# Redesigning a nanobody against acyl-CoA-binding protein

The target is acyl-CoA-binding protein: MSDLKTQFDEAVNYIQTAEGDFKPSNELKLEFYALYKQATEGDVSGKKPGMLDVVGRAKYNAWEEKKGMSSEDAMQKYIDKLESLKQG

The starting nanobody, numbered sequentially along its chain: QVQLQESGGGLVQPGGSLRLSCAASGLTFSDYYASWYRQAPGKERELVATTNPSGSITQYADSVKGRFTISRDNAKNTVSLQMNSLKPEDTAVYYCNLNNFLLASDGGYWGQGTQVTVSS

The two are predicted to dock like this:
């Protein structure tokens, strides 16, 4: 857990503080968001945002698609996704 | 530090106009959807207007369509709300909001709000 968690925290920090050179698609941004929420908070919860809240609704829907995924699997998938982008 | 600073609120007569502005710092403004929300006393906060990162798409709550216009200036890191034909029902604290698909927070960043009061 500590090695996985440490790698996950570093990956999150990289993604959340990346500037200029890192310009993922909206789909990829949502994938990172959804994996982060699944890893840190578990299955989707809370009130679904209204239709005008485009970003909030997309975030909720993306997170909902991860329902059932374990925290450890979500962390690993987050790390792997970032590593694949660094290679590309 | 991310900071959002609203300005332009005040007291105006029914039928009047106000222009709200929100200045953003501490982030890459062009990466964000920008929105205005409002909250009247005793009511839930509601989305009033929203625009995408480029400013090419705008959407409005039904209650303000045709009267309010959201716009953004990415060179100046500002988003504005032009409010025309104001009604007493528009009285509220208005909040600037920035969000994008990547932010870990569900709701993004919020300003402190600016009061708009529409009264005779």
């Amino acid at each position: 857990m500590s090695d996985l968690k440490t790698q996950f925290d570093e990956a999150v920090n990289y993604i959340q503080t990346a500037e200029g050179d890192f310009k993922p698609s909206n789909e990829l941004k949502l994938e990172f968001y959804a994996l982060y929420k699944q890893a840190t908070e578990g299955d989707v919860s809370g009130k679904k945002p209204g239709m005008l809240d485009v970003v909030g609704r997309a975030k909720y829907n993306a997170w909902e698609e991860k329902k059932g995924m374990s925290s450890e699997d979500a962390m690993q998938k987050y790390i792997d996704k970032l590593e694949s982008l660094k290679q590309g | 530090q991310v900071q959002l600073q609203e300005s332009g609120g005040g007291l105006v007569q029914p039928g009047g106009s106000l222009r709200l502005s929100c200045a953003a710092s501490g982030l890459t403004f062009s990466d964000y959807y920008a929105s205005w929300y409002r909250q009247a006393p005793g009511k839930e906060r509601e989305l009033v207007a929203t625009t995408n990162p480029s400013g090419s798409i705008t959407q409005y709550a039904d209650s303000v369509k045709g009267r309010f216009t959201i716009s953004r200036d990415n060179a100046k890191n500002t988003v504005s709300l032009q409010m025309n034909s104001l009604k007493p029902e528009d009285t509220a604290v208005y909040y600037c909001n920035l969000n994008n698909f990547l932010l870990a927070s569900d709701g993004g960043y919020w300003g402190q709000g600016t009061q708009v009061t529409v009264s005779s």

All structures and binding effects here come from computation rather than measurement.

## S105→K

Does binding go up, down or stay flat after S105→K? Up, according to the prediction. In the nanobody's third binding loop, CDR3, S105 makes a backbone hydrogen bond to target K59, whereas the lysine finds no lasting partner. Hydrogen bonds from binder L102 to target Q16 and from binder D106 to target Y33 also disappear, so the contacts don't explain the gain. This mutant becomes the current lead.

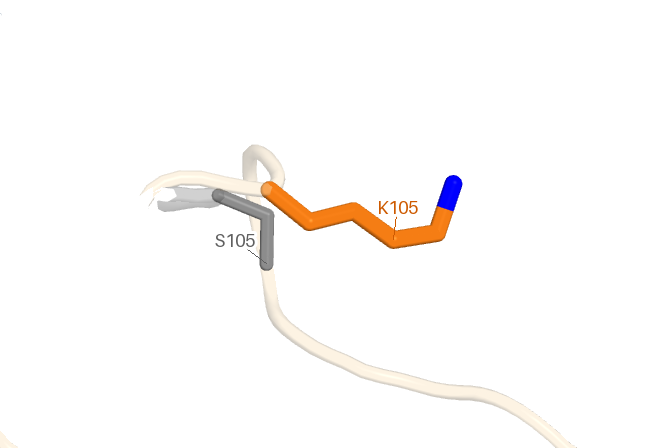
S105→K, with the old side chain in gray and the new in orange; target residues, blue in close-ups, are too distant to appear here. Dashes in these pictures mark polar contacts in a single prediction; only those that persist from model to model count as bonds in the text.

## Q59→H/D106→E

Would you expect Q59→H/D106→E to help the nanobody engage its target? No, it should hinder engagement severely. In the current lead, Q59 of CDR2 rests against target L52, and CDR3's D106 forms a salt bridge with target K37. Glutamate keeps the charge but reaches farther, while histidine swaps an amide for a ring. No reliable bound structure emerges, and either replacement could be responsible.

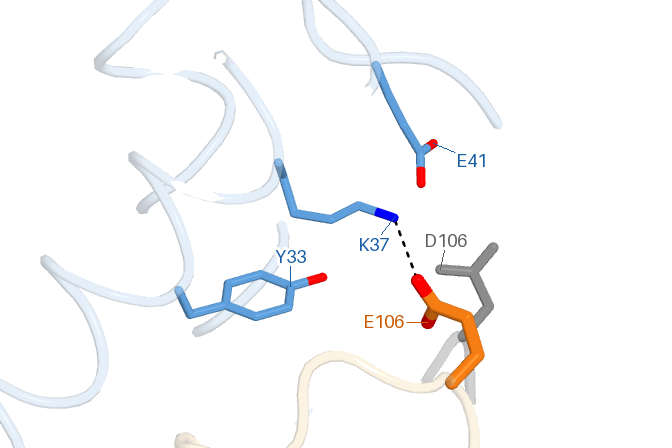
D106→E beside target Y33, K37 and E41.

## D106→S

Would D106→S be a step backward? Yes, predicted binding worsens sharply, and the nanobody's placement becomes uncertain. Binder D106 sits between an attractive charge, target K37, and a repulsive one, target E41. Serine gives up both, which suggests that the attraction matters more in this version of the loop.

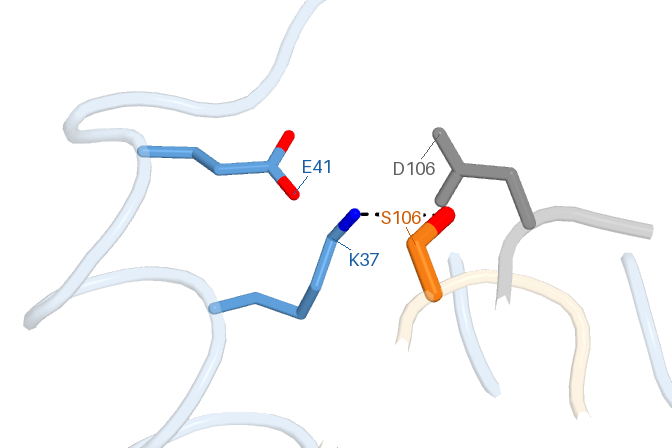
D106→S with target K37 and E41.

## Q59→N/N99→R/N100→M

Is Q59→N/N99→R/N100→M bad news for binding? Yes, the prediction is very bad news, with no convincing complex. In the lead's CDR3, N99 touches target V55 and hydrogen-bonds to target K59, which also bonds to the backbone of binder N100. Arginine may crowd and repel that lysine, though its effect can't be separated from the methionine's or from shortening binder Q59 beside target L52.

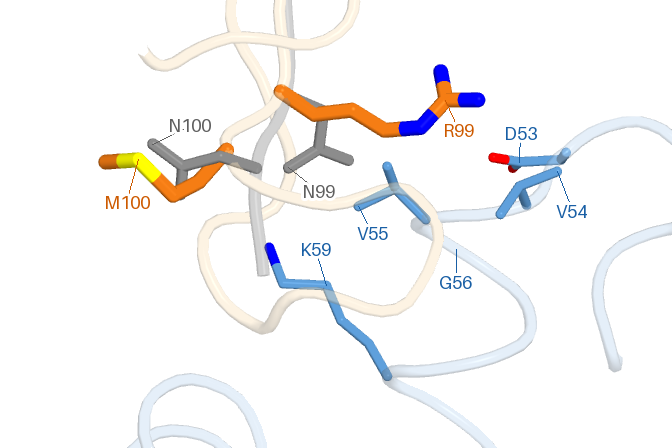
N100→M and N99→R overlaid on the lead's pose, near target D53, V55 and K59.

## N100→S/F101→G

What is N100→S/F101→G likely to do to binding? Likely diminish it greatly. Binder F101 spreads its ring across target N26, L30, V55 and A58, all on helices. Glycine removes that packing and loosens the loop, just where binder N100 bonds to target K59. This could explain why the mutant has no clear binding position, although the serine may contribute.

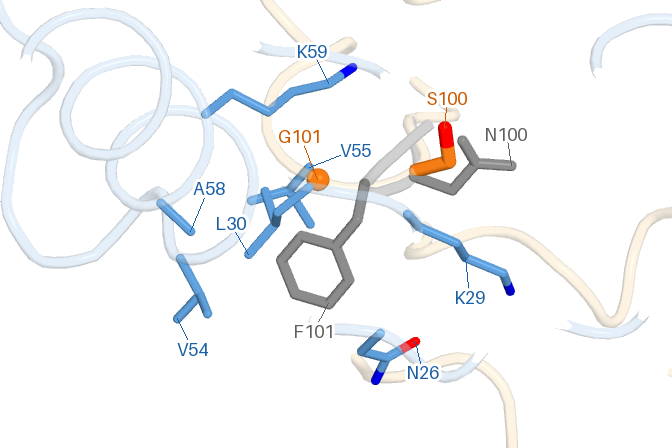
F101→G and N100→S superimposed on the lead's pose, among target N26, L30, V55, A58 and K59.

## N99→E/F101→L/A104→S

Up, down or flat after N99→E/F101→L/A104→S? Predicted binding goes far down, leaving no trustworthy structure to inspect. Three CDR3 contacts are altered together: the amide bonded to target K59 becomes a longer acid, the ring against target L30 becomes a smaller leucine, and the alanine against target Y36 turns polar. No single replacement can take the blame.

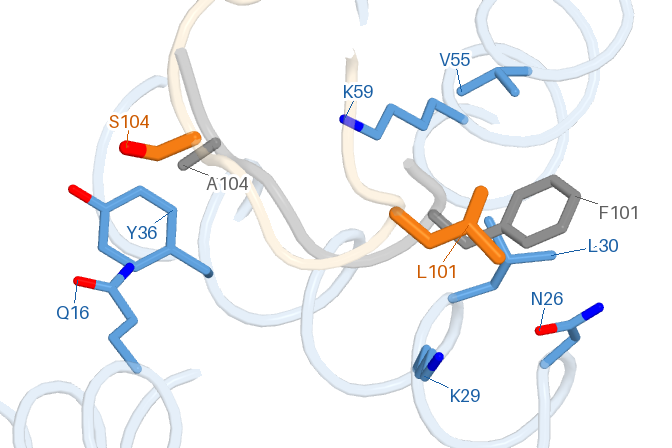
F101→L and A104→S with target Q16, N26, K29, L30 and Y36.

## N99→D/L103→Y

Should N99→D/L103→Y help the nanobody engage? No, it is expected to be a major hindrance, and no dependable complex appears. Binder N99 and the backbone of L103 both hydrogen-bond to target K59. An aspartate looks tempting beside a lysine, but the site may prefer a neutral amide, or the bulky tyrosine may displace the loop.

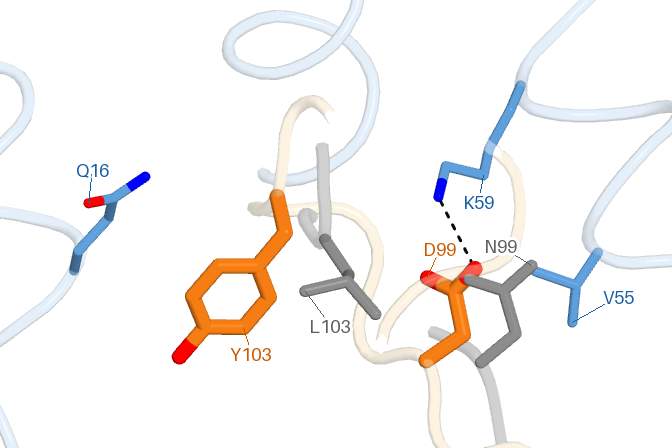
N99→D and L103→Y near target Q16, V55 and K59.

## Q59→N/N99→K/D106→L

Would Q59→N/N99→K/D106→L set the binder back? Yes, modelled binding is far worse, with no settled orientation. The mutant puts a positive charge next to target K59, removes the acid that pairs with target K37, and shortens the side chain resting on target L52. Any of these could be costly.

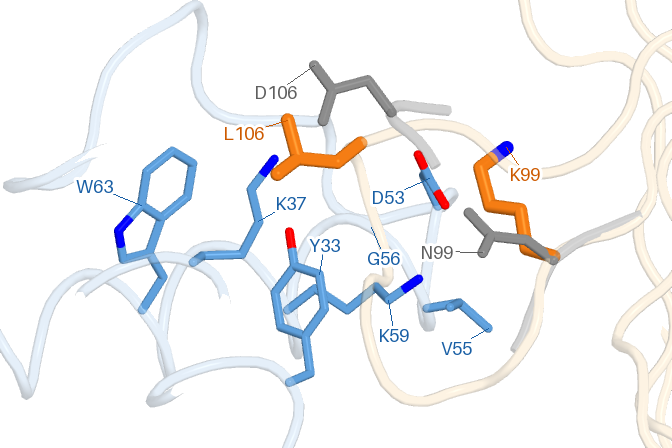
D106→L and N99→K overlaid on the lead's pose, with target Y33, K37, V55 and K59.

## T50→Y/Q59→H/F101→T

Does T50→Y/Q59→H/F101→T spell trouble? Yes, predicted binding falls steeply, and the bound arrangement is unresolved. In CDR2, T50 only grazes target L52 while Q59 leans on it, so two new rings might crowd that target loop. Threonine would also probably cover much less of the helical patch under binder F101.

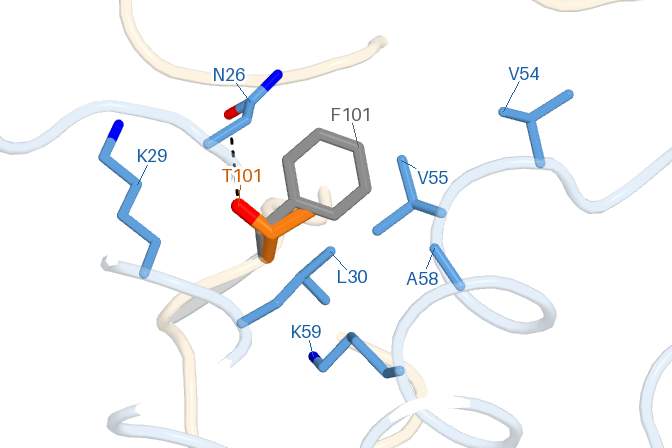
F101→T facing target N26, L30, V55 and A58.

## L103→P/D106→S

What will L103→P/D106→S probably do to binding? Probably weaken it badly, as no credible complex is found. Proline restricts the backbone at a position that bonds to target K59, and serine forfeits the salt bridge to target K37. D106→S already fares poorly alone, so we learn only that proline doesn't rescue it.

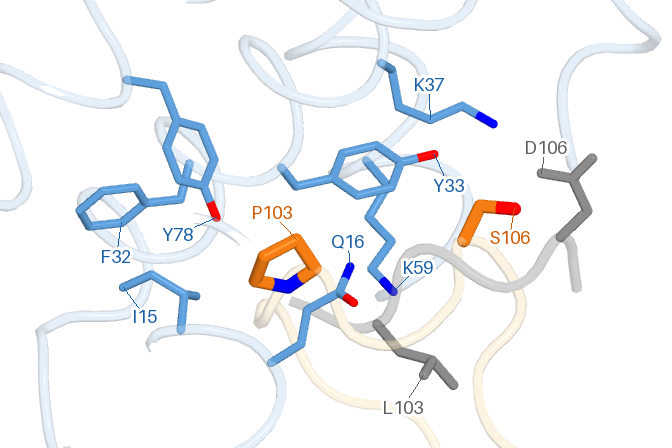
L103→P and D106→S with target Q16, Y33, K37 and K59.

## L103→V/D106→S

Is binding up, down or flat with L103→V/D106→S? Up, by prediction, and both replacements join K105 in the current lead. Binder V103 keeps the backbone hydrogen bond to target K59, and binder K105 gains another to the same lysine. S106 loses the salt bridge and merely brushes target Y33, K37 and K59.

The same serine does badly with leucine or proline at 103, so valine makes the difference here. Its short side chain, branched close to the backbone, may favor a loop shape that surrounds target K59 better.

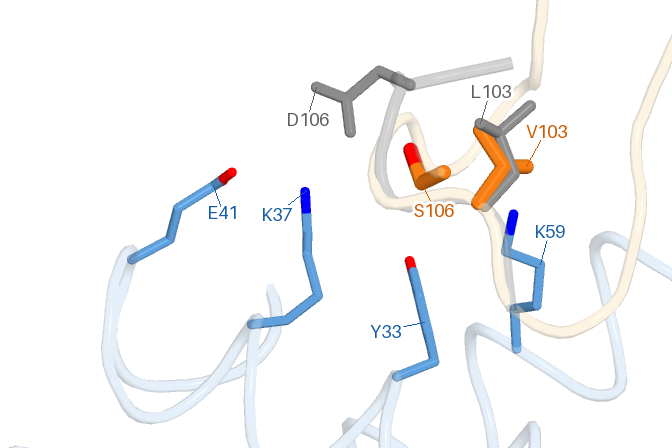
D106→S and L103→V alongside target Y33, K37, E41 and K59.

## F101→L/L102→N/A104→L

Would you expect F101→L/L102→N/A104→L to help? Yes, it should improve engagement, and this mutant becomes the current lead. Binder L101 lies against target N26, K29 and L30, giving up the ring's reach to V55 and A58. Binder N102 stays on target K29 but trades contact with I15 for a backbone hydrogen bond to Q16. Binder L104 retains alanine's contact with target Y36 and extends to Q16.

The added grip around target Q16 may be the benefit, though no replacement is isolated. F101→L also appeared in a poor mutant with N99→E and A104→S, so its companions evidently matter.

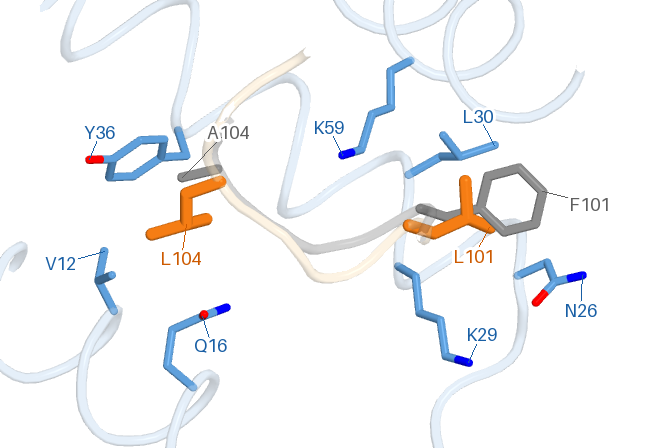
F101→L and A104→L among target Q16, N26, K29, L30 and Y36.

## L104→E

Is L104→E a step backward? Yes, a large one for predicted binding, and the nanobody can no longer be placed reliably. Binder L104 nestles against target Q16 and Y36. Glutamate is costly to pull out of water, so this single replacement suggests that the spot favors a nonpolar side chain.

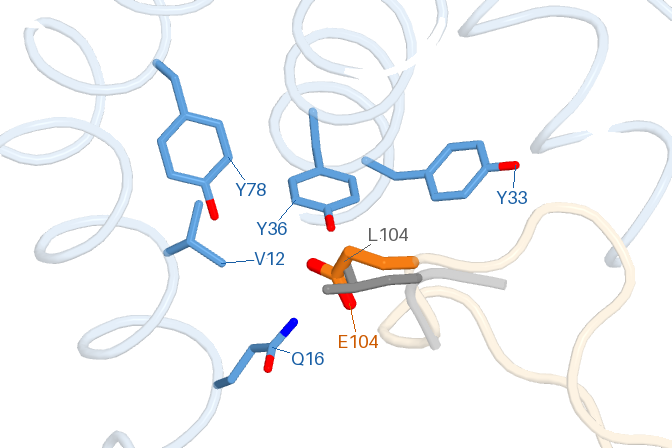
L104→E with target V12, Q16, Y33, Y36 and Y78.

## T50→R/L101→T/S106→D

Would T50→R/L101→T/S106→D be bad news? Yes, computed binding is much weaker, without a well-defined complex. Arginine adds bulk and charge near target L52, and threonine offers less nonpolar surface to target L30. Aspartate restores an acid near target K37 but could again repel E41. Their separate effects are unknown.

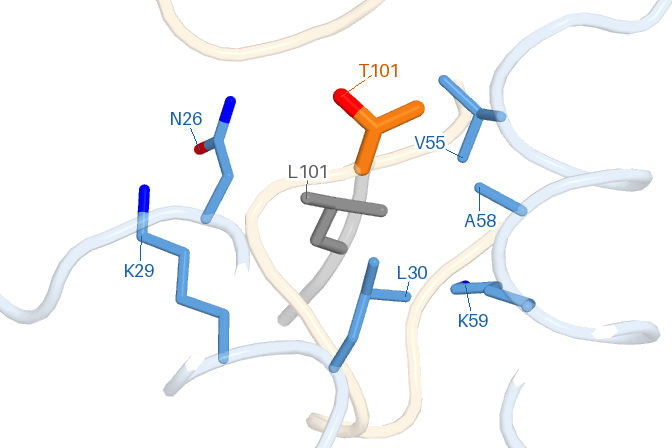
L101→T superimposed on the lead's pose, near target N26, K29 and L30.

## L101→Y/L104→P/S106→D

What is the likely effect of L101→Y/L104→P/S106→D? A large loss of predicted binding, despite respectable contacts. Binder Y101 keeps leucine's partners and adds target V55 and A58, while P104 still meets target Q16 and Y36. Binder D106 gains a hydrogen bond to target Y33 and a salt bridge to K37, but sits near the negative E41. That repulsion or strain from proline might contribute, but the contacts alone don't account for the drop.

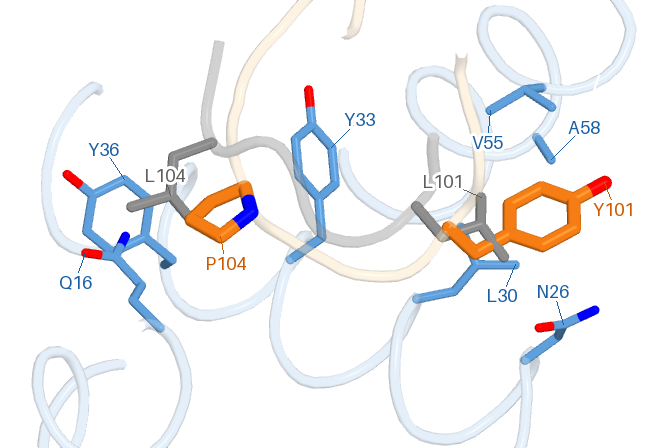
L101→Y and L104→P against target Q16, N26, L30, Y36, V55 and A58.

## D31→E

Does D31→E send binding up, down or nowhere? The prediction is essentially flat. Neither acid at this position in the binder's CDR1 makes a persistent target contact, so the extra length presumably has little to act on. The current lead keeps D31.

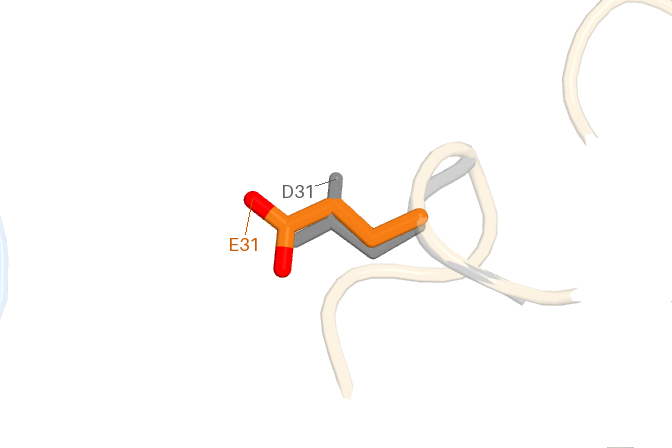
D31→E, with no target residue near enough to draw.

## S106→K

Might S106→K help the nanobody engage? No, it is predicted to hinder binding greatly. Where serine sits lightly beside target Y33, K37 and K59, lysine reaches out to hydrogen-bond with the backbone of target S45. Meanwhile, binder K105 loses its backbone bond to target K59. A long, positive side chain near two target lysines plausibly pushes the loop out of position.

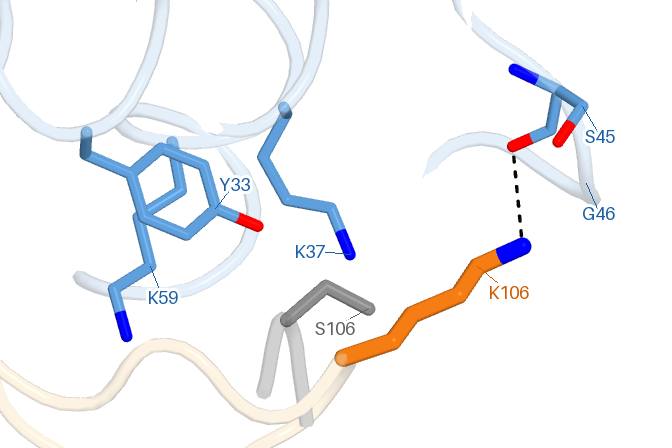
S106→K with target Y33, K37, S45 and K59.

## V103→I/S106→N

Would V103→I/S106→N lose ground? Yes, expected binding is far poorer, and the bound structure is uncertain. Binder V103 bonds to target K59 through its backbone, and S106 skims the same lysine. Both replacements are modest enlargements, hinting that this part of the loop has little room to spare, though either could be the cause.

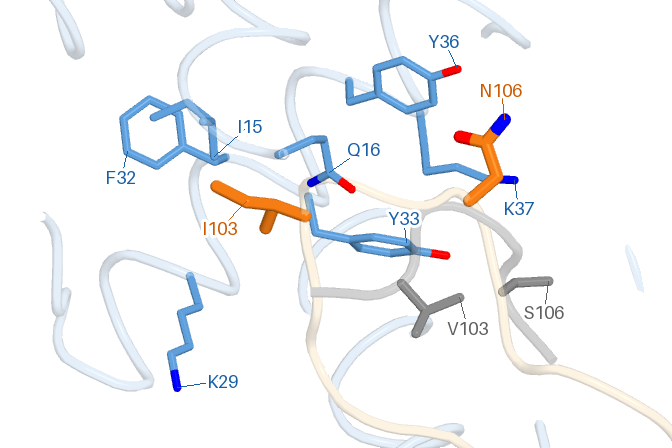
V103→I and S106→N overlaid on the lead's pose, near target Q16, Y33, Y36 and K37.

## What this target wants from a binder

The best design carries F101→L/L102→N/L103→V/A104→L/S105→K/D106→S: QVQLQESGGGLVQPGGSLRLSCAASGLTFSDYYASWYRQAPGKERELVATTNPSGSITQYADSVKGRFTISRDNAKNTVSLQMNSLKPEDTAVYYCNLNNLNVLKSGGYWGQGTQVTVSS

It is predicted to bind far better than the starting nanobody, with a confidently modelled interface.

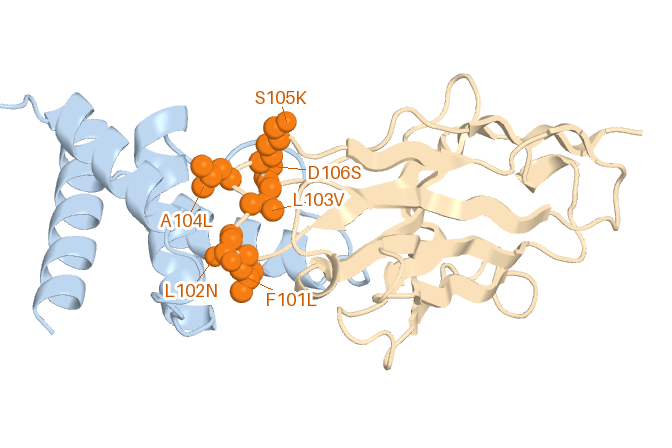
The whole final complex, with the target in pale blue, the binder in pale orange and side chains that differ from the start as orange spheres.

The predictions favor a CDR3 that wraps around target K59, offering hydrogen bonds from N99 and the backbones of N100, V103 and K105. On the target's helices, binder L101 covers N26, K29 and L30, binder N102 engages Q16 and K29, and binder L104 rests on Q16 and Y36. Around this core, binder Y33 and N99 meet target V55, and binder Q59 meets target L52. The framework contributes too, with L47 against target L52 and D53, and E44 in a salt bridge with target K47.

The favored side chains are leucines at binder positions 101 and 104, neutral asparagines at 99, 100 and 102, lysine at 105, and compact valine at 103 paired with small serine at 106. The clearest things to avoid are glutamate at 104, lysine at 106, and serine at 106 without its valine partner. Charged residues at 99, glycine or threonine at 101, and proline at 103 or 104 also accompany poor predictions, though only ever alongside other replacements. Overall, the predictions seem to reward a loop that fits as a whole more than any added salt bridge or larger ring.